The target was large ribosomal subunit protein uL23 from an unclassified gammaproteobacterium. Its binding site was a largely hydrophobic surface formed by the N-terminal helix, the strand and loop that follow it, the end of a later helix and the C-terminal tail, with charged residues around the rim.

Target sequence: MKKEKLLKILLAPHLSEKTAAISGQYVFQVAKSANKLDIKAAVEELFKVTVKAVNVINIKGANAIKMGRKTGRYASWKKAYVVLNAGQEIQLS

The starting design was an 87-residue minibinder: SEEMRKRYIRQMIAFQLRVMDYLLDEPASGLRLLLRLFADIIGPVSPEVGRDVRRFIASLPPDATPREMYERFRAFAREQLERLRRQ

Predicted structure:
């Protein structure tokens, strides 16, 4: 993978209390255009690990609460759950 | 919680450093884009850090090399992390 393409895939780590205790699973904020194969390749290249699986969820930015008025809009984004092969870790601290 | 927020900020900074280090052989415009993106992403988590990142970007020499941008960002990151510890 060309290094410059990585800029367009992995945007940030995403820490949540629900995922913090799961070994071998990491969560990233990724570009909306990123697919699972791109995410896998980017994580493997940046962190030198082997990715077992990638699962993605689109997160709506401004879930305007209701069908009422929508004045504020928060950007939607994609969350990626990256599962590593056994015995591998990514250090981000 | 405030502890979780601080931990998240630290992780975002560490991630940014890792990516910038990985991309040191790319054009300077790429690292500038990465810094602008970082400011946009961290802003909702910490408006203060986001503003500081934008100020940092504005302070970079127009002809800064990728290596120079990275080294200056490392110093900036150290300062931000120290401020978080004191809060």
């Amino acid at each position: 993978m060309k290094k410059e393409k990585l800029l367009k895939i992995l945007l940030a780590p995403h820490l949540s209390e629900k995922t913090a205790a799961i070994s071998g699973q990491y969560v990233f904020q990724v570009a909306k255009s990123a697919n699972k194969l791109d995410i896998k390749a980017a994580v493997e290249e940046l962190f030198k690990v082997t990715v077992k699986a990638v699962n993605v969820i689109n997160i709506k930015g401004a879930n305007a609460i209701k069908m009422g008025r929508k004045t504020g809009r928060y950007a939607s984004w994609k969350k990626a759950y990256v599962v590593l092969n056994a015995g591998q870790e990514i250090q981000l601290s | 919680s405030e502890e979780m927020r601080k931990r998240y900020i630290r992780q975002m900074i560490a991630f940014q450093l890792r990516v910038m280090d990985y991309l040191l052989d790319e054009p300077a415009s790429g690292l500038r884009l990465l810094l602008r993106l970082f400011a946009d992403i961290i802003g909702p988590v910490s408006p203060e850090v986001g503003r500081d990142v934008r100020r940092f970007i504005a302070s970079l020499p127009p002809d800064a090399t990728p290596r120079e941008m990275y080294e200056r960002f490392r110093a900036f990151a150290r300062e931000q992390l120290e401020r978080l510890r004191r809060q």

All structures and effects described here were computed with a structural model and remain plausible but untested predictions.

## Round 1: R18A

R18A probably left the binder holding the target less tightly than the starting design, the initial baseline. In the binder's first helix, Arg18 had rested against target Leu46 and Phe47 and hydrogen-bonded to the Leu46 backbone. Alanine still touched both residues but could not make that bond, a likely reason for the decline. Arg18 was kept.

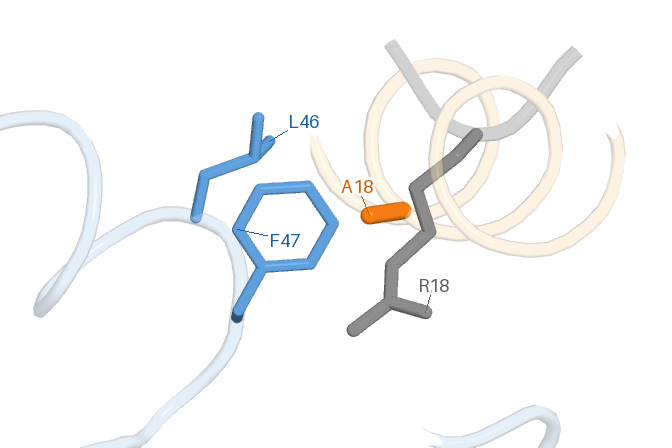
R18A beside target Leu46 and Phe47, with the old side chain in gray, the new one in orange and target residues in blue. The close-ups each come from a single predicted structure, whose polar contacts are dashed; only those that persist from model to model count as bonds in the text.

## Round 2: Y22R

Relative to the baseline, Y22R was predicted to reduce binding sharply. Binder Tyr22, also in the first helix, had lain against target Lys3, Leu6, Glu45 and Leu46, hydrogen-bonding to Glu45 through its side chain and to Lys3 through its backbone. With arginine, the binder could not be placed reliably. A flexible, charged chain was apparently a poor substitute for the ring, even near a glutamate, and Tyr22 stayed.

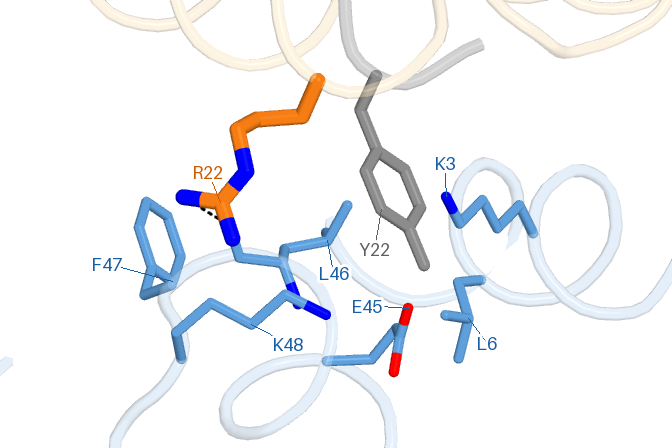
Y22R among target Lys3, Leu6, Glu45 and Leu46.

## Round 3: Q11R+R18K+Y22E

The computed outcome of Q11R+R18K+Y22E was a greatly destabilized complex, and the baseline stood. Binder Gln11 had only grazed target Pro13, Leu15 and Leu92, whereas Arg18 and Tyr22 had supplied packing and hydrogen bonds around target Leu46. No dependable arrangement emerged for the variant. Losing the tyrosine may have been enough, but the three effects could not be separated.

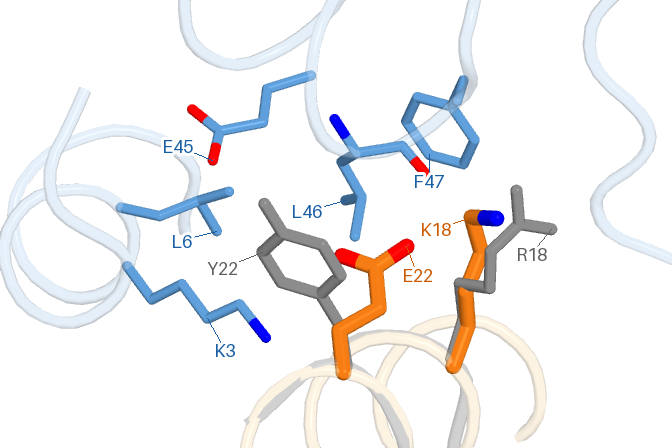
Y22E and R18K, laid onto the baseline's pose, near target Lys3, Glu45, Leu46 and Phe47.

## Round 4: Q11M

Versus the baseline, Q11M was predicted to bind better. Where glutamine had hardly met the target, methionine reached from the first helix to settle against target Pro13, Leu15 and Leu92. The two side chains are similar in length, so the gain plausibly came from offering this nonpolar patch a thioether in place of a polar amide. Q11M joined the baseline.

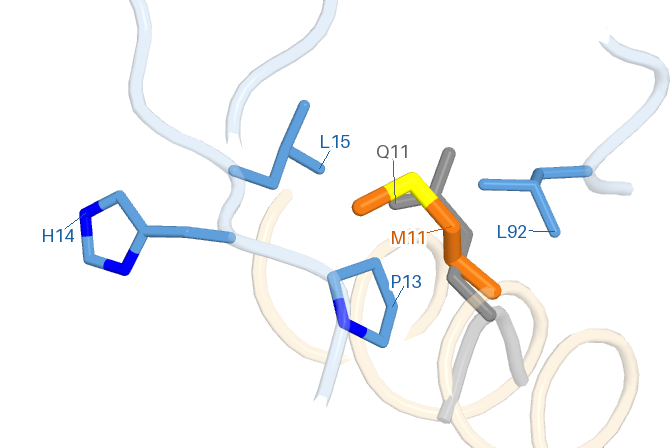
Q11M with target Pro13, His14, Leu15 and Leu92.

## Round 5: F15V

F15V most likely left the binder gripping far less tightly, and it was dropped. From the first helix, Phe15 had spanned target Leu10, Leu11, Ala12, Pro13, Phe28 and Phe47, the hydrophobic center of the site. The valine variant had no trustworthy docked position. Valine is short, branched and less suited to helices, and presumably could not fill the space left by the ring.

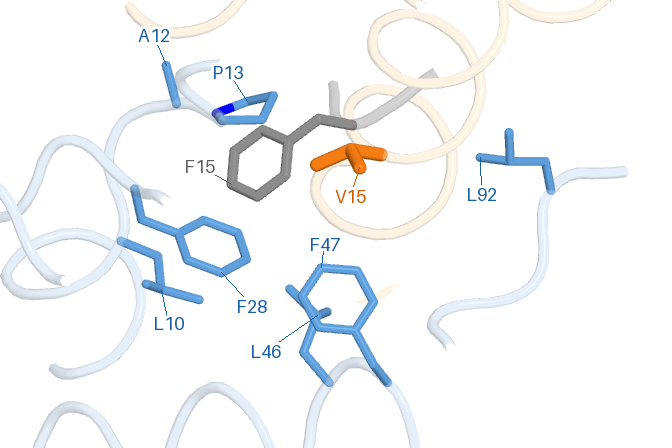
F15V facing target Leu10, Pro13, Phe28 and Phe47.

## Round 6: L23P+E26K+D40E

The modelled effect of L23P+E26K+D40E was a large reduction in binding, so the baseline stayed. Binder Leu23 had touched target Lys3 and Leu7, loop residue Glu26 had sat near target Glu4, and Asp40 in the second helix had formed a salt bridge with target Arg73. The variant's placement was uncertain. Lysine should have relieved repulsion from Glu4, while proline may have distorted the first helix, but neither effect was isolated.

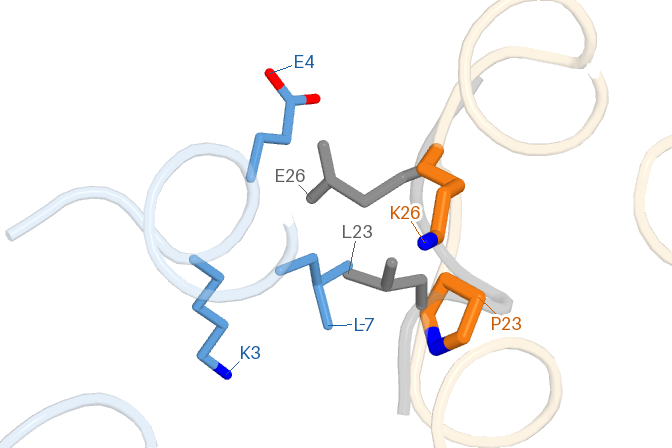
L23P and E26K near target Lys3, Glu4 and Leu7.

## Round 7: F15L+R18E+E26K

The predicted result of F15L+R18E+E26K was a much less stable complex, and none of the mutations was kept. They removed the binder's central aromatic ring, replaced the arginine that had bonded to target Leu46, and reversed the loop charge near target Glu4. No reliable new contacts could be read. Glutamate cannot donate a hydrogen bond to a backbone carbonyl, which may have compounded the loss of the ring.

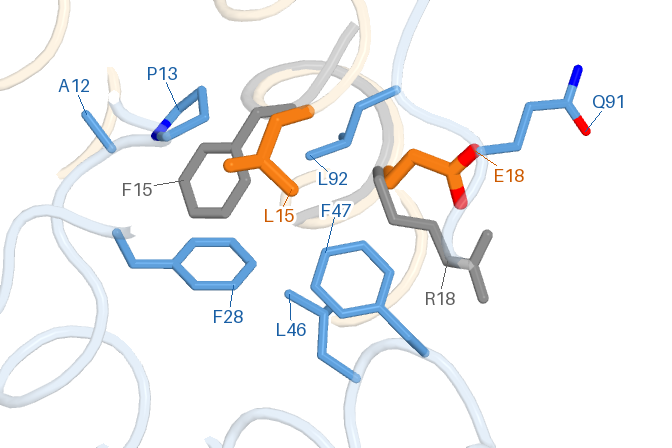
F15L and R18E, laid onto the baseline's pose, with target Pro13, Phe28, Leu46 and Phe47.

## Round 8: V19M

Against the baseline, V19M was expected to bind about equally well. Val19 in the binder's first helix had touched target Leu46, and the longer methionine also reached Leu6 and Leu7. Elsewhere, binder Tyr8 lost its hydrogen bond to target His14. The changes may have offset each other, or the added packing may have been worth little. Val19 remained.

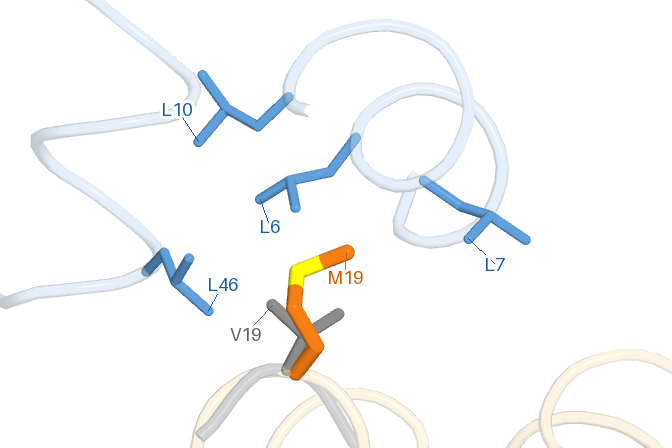
V19M beside target Leu6, Leu7, Leu10 and Leu46.

## Round 9: Y8F+A14N+F15I

By prediction, Y8F+A14N+F15I left the binder attached far less tightly, and it was set aside. Binder Tyr8 had hydrogen-bonded to target His14 and the Pro13 backbone, Ala14 had touched target Leu92, and Phe15 had filled the center. The variant could not be docked convincingly. It lacked the tyrosine hydroxyl, put a polar group beside a leucine and replaced the central ring, any of which could have contributed.

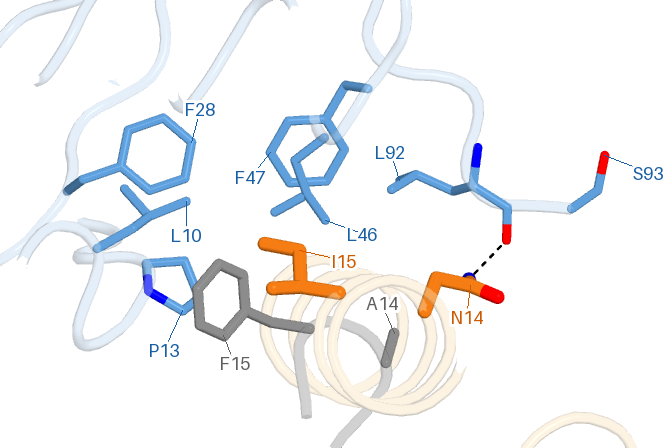
F15I and A14N near target Pro13, Phe28, Phe47 and Leu92.

## Round 10: M4R+Y22W+E26R

Relative to the baseline, M4R+Y22W+E26R greatly reduced predicted binding. Binder Arg4 kept methionine's contacts with target Leu15 and Glu17, and Arg26 gained a salt bridge to target Glu4. Trp22 retained tyrosine's neighbors but lost the hydrogen bond to target Glu45. The binder also shifted, breaking Tyr8's bonds to target Pro13 and His14 and parting Met11 from target Leu15. The salt bridge evidently did not compensate, and the baseline stood.

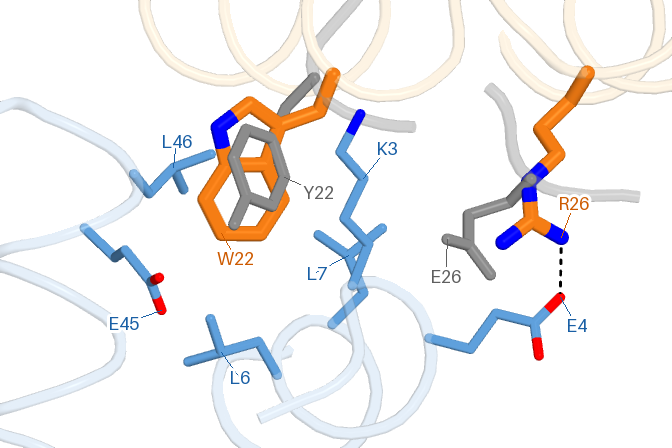
Y22W and E26R with target Lys3, Glu4, Glu45 and Leu46.

## Round 11: Y8Q

The computed outcome of Y8Q was a more stable complex. Tyr8, early in the binder's first helix, had bonded to target His14 and the Pro13 backbone. Glutamine bonded to the backbones of both Pro13 and Leu15, and binder Phe15 gained contact with target Leu46. An amide can donate and accept hydrogen bonds at once, which probably suited this exposed stretch of main chain. Y8Q was carried forward alongside Q11M.

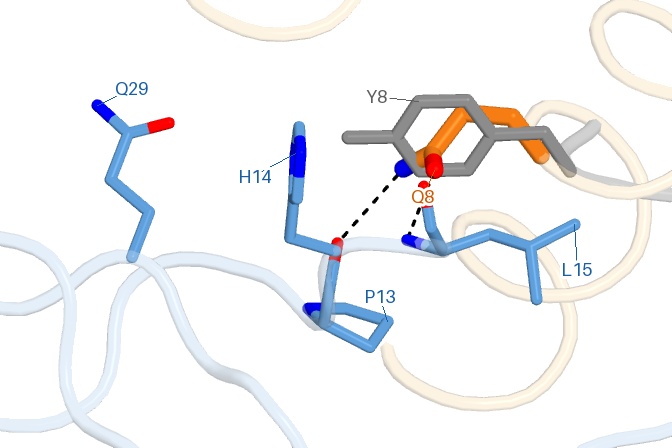
Y8Q next to target Pro13, His14, Leu15 and Gln29.

## Round 12: F15L+E26S+G30S

Versus the new baseline, F15L+E26S+G30S was modelled to bind worse and was not kept. Leucine at binder position 15 touched only target Ala12 and Pro13, giving up Leu10, Leu11, Phe28, Leu46, Phe47 and Leu92. Binder Ser26 merely brushed target Lys3, and Ser30, like glycine before it, scarcely met target Leu7. The emptied center seemed the likeliest cause, though F15L was not tested alone.

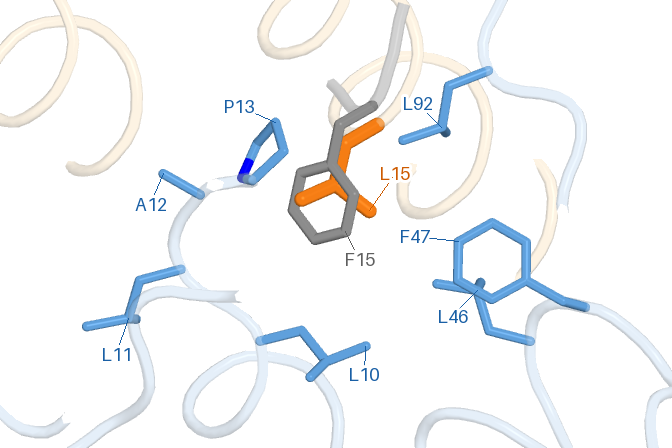
F15L among target Leu10, Ala12, Pro13, Phe47 and Leu92.

## Round 13: F15L+D25W+E26S

F15L+D25W+E26S probably left the binder holding on far less tightly. Binder Leu15 again reached only target Ala12 and Pro13. In the loop, Trp25 gave up aspartate's salt bridge to target Lys3, and Ser26 made no lasting contact. Binder Tyr22 also lost its backbone bond to Lys3. The steeper fall than in the previous round suggested that holding this lysine mattered, and the baseline was retained.

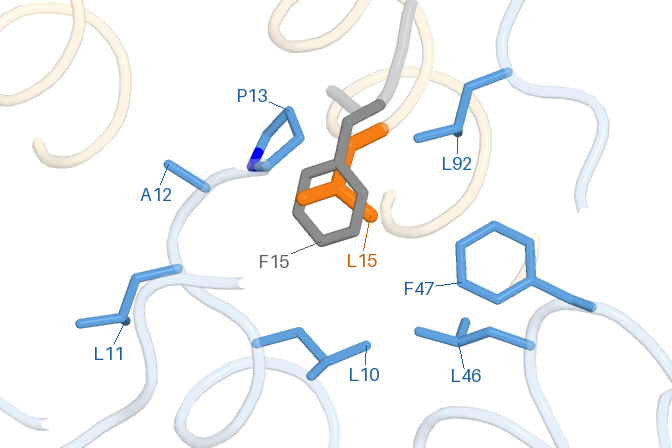
F15L with target Leu11, Ala12, Pro13, Leu46 and Phe47.

## Round 14: L23S

L23S did essentially nothing to predicted binding. Leu23, late in the binder's first helix, had leaned on target Lys3 and Leu7, which serine only skimmed. Binder Glu26 also ceased to sit near the like charge of target Glu4. Either the peripheral packing counted for little or reduced repulsion balanced its loss. The baseline kept Leu23.

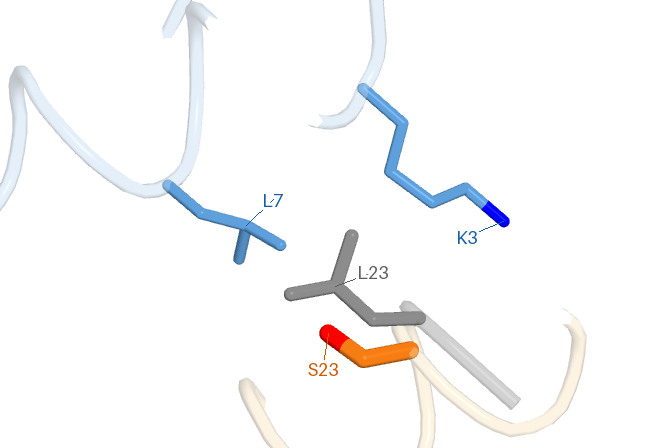
L23S beside target Lys3 and Leu7.

## Round 15: M11A

The modelled outcome of M11A was a complex of about unchanged stability. Alanine still met target Pro13 and Leu15 but lost His14 and Leu92, and binder Arg7 lost contact with target Leu15. Together with Q11M, this suggested that nonpolar character mattered more than length at position 11. Met11 stayed.

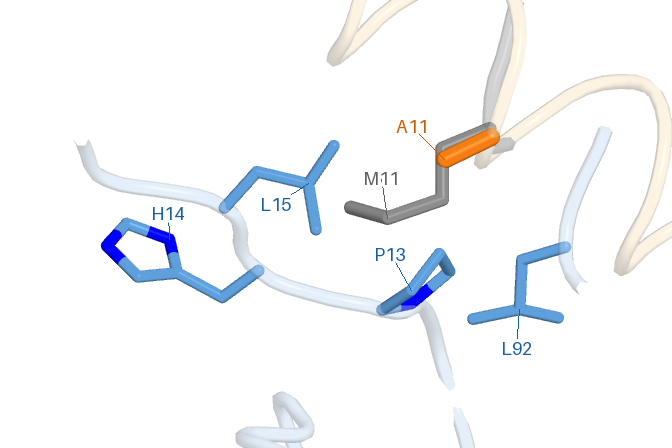
M11A facing target Pro13, His14, Leu15 and Leu92.

## Round 16: M11Y+M12E+Y22K

Compared with the baseline, M11Y+M12E+Y22K was predicted to bind far worse and was discarded. Binder Met11 and Met12 had both rested on target Pro13, and the variant substituted a bulky ring and a charge there while also removing Tyr22. No credible bound arrangement resulted. This echoed the earlier charged replacements at position 22, although the other mutations may have shared the blame.

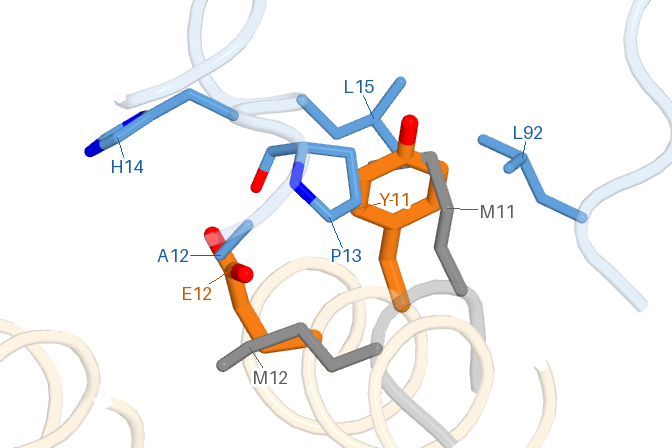
M11Y and M12E near target Ala12, Pro13, Leu15 and Leu92.

## Round 17: G30L+L37Q+I41L

G30L+L37Q+I41L probably left the binder holding the target more tightly. All three mutations lay in the second helix. Gly30 had hardly reached target Leu7, whereas leucine packed against both Glu4 and Leu7. Binder Gln37 stayed marginal, and Leu41 kept isoleucine's contact with target Leu11. Elsewhere, binder Leu23 lost touch with Leu7, and Glu26 no longer lay near Glu4.

Leu30 offered the clearest explanation, since leucine adds nonpolar surface and favors helices more than glycine does, but no variant isolated it. All three entered the baseline.

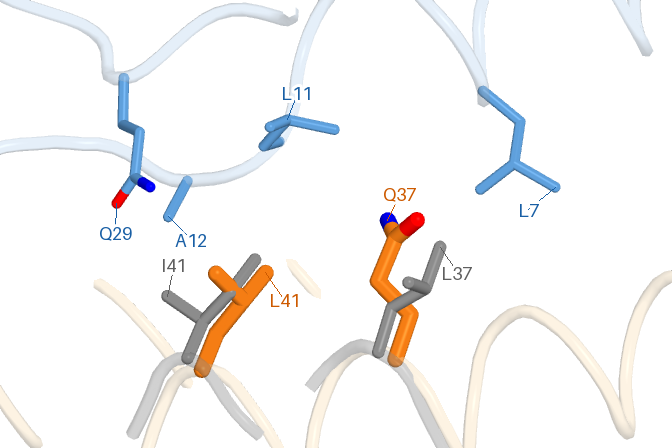
I41L and L37Q with target Leu7, Leu11, Ala12 and Gln29.

## Round 18: Q16A+L33E+F38G

Relative to that baseline, Q16A+L33E+F38G had almost no computed effect on binding. Binder positions 16 and 38 had no persistent target contact before or after. In the second helix, Glu33 lay against target Leu7, which leucine had only grazed, without evident benefit. The mutations were not adopted.

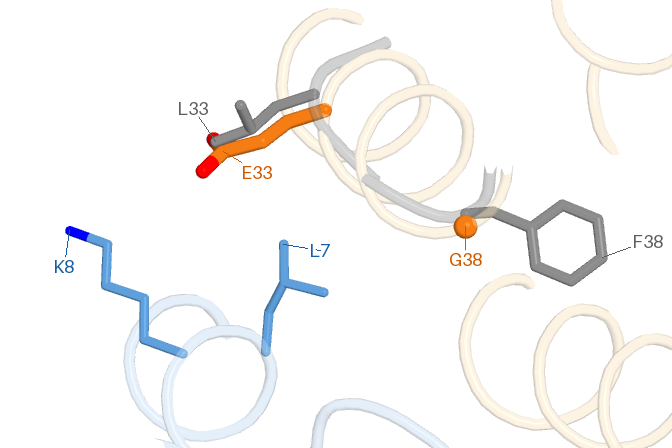
L33E and F38G with target Leu7 and Lys8.

## Round 19: R7M

The predicted outcome of R7M was a complex about as stable as before. Arginine and methionine at this first-helix position both rested on target Leu15, suggesting that the contact needed an aliphatic chain more than a charge. Binder Glu26 again came close to target Glu4. Arg7 was retained.

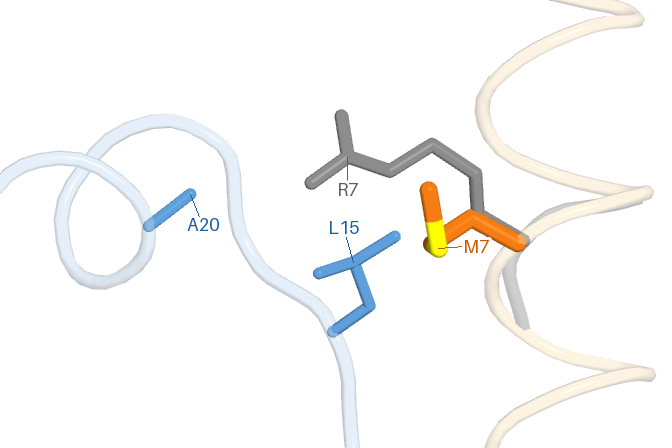
R7M beside target Leu15 and Ala20.

## What the predictions favored

The best design carried Y8Q+Q11M+G30L+L37Q+I41L. It was predicted to bind far better than the starting design, and its interface was modelled with confidence.

Its sequence: SEEMRKRQIRMMIAFQLRVMDYLLDEPASLLRLLLRQFADLIGPVSPEVGRDVRRFIASLPPDATPREMYERFRAFAREQLERLRRQ

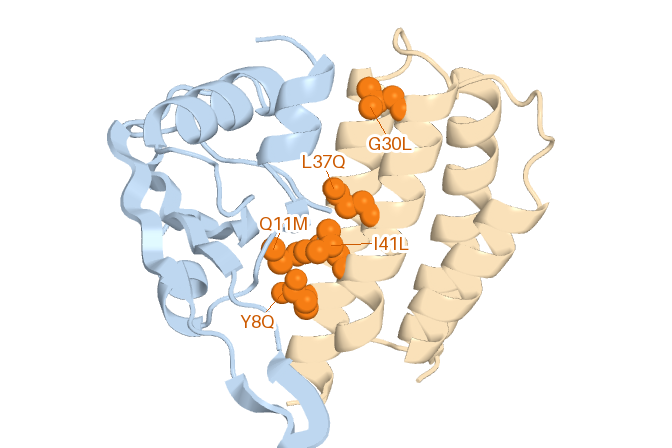
The whole final complex, with the target in pale blue, the binder in pale orange and side chains that differ from the start as orange spheres.

The predictions favored a binder whose first helix carried the interface through Phe15, Arg18 and Tyr22. Position 15 called for an aromatic ring spanning the hydrophobic center, position 18 for a long hydrogen-bond donor reaching the backbone of target Leu46, and position 22 for a ring that could also bond to target Glu45. Along the same helix, they preferred glutamine at position 8 to pair with the backbone of target Pro13 and Leu15, and a nonpolar residue at position 11. Evidence from combined mutations also supported Asp25 opposite target Lys3 and Leu30 against target Leu7.

Binder positions 7, 19 and 23 each tolerated a single substitution, and extra contacts did not always improve predicted binding. The changes to avoid were smaller aliphatic residues at position 15, charged residues at position 22 and shortening Arg18 to alanine, along with, less certainly, tryptophan at position 22, proline in the first helix and loss of the salt bridge to target Lys3.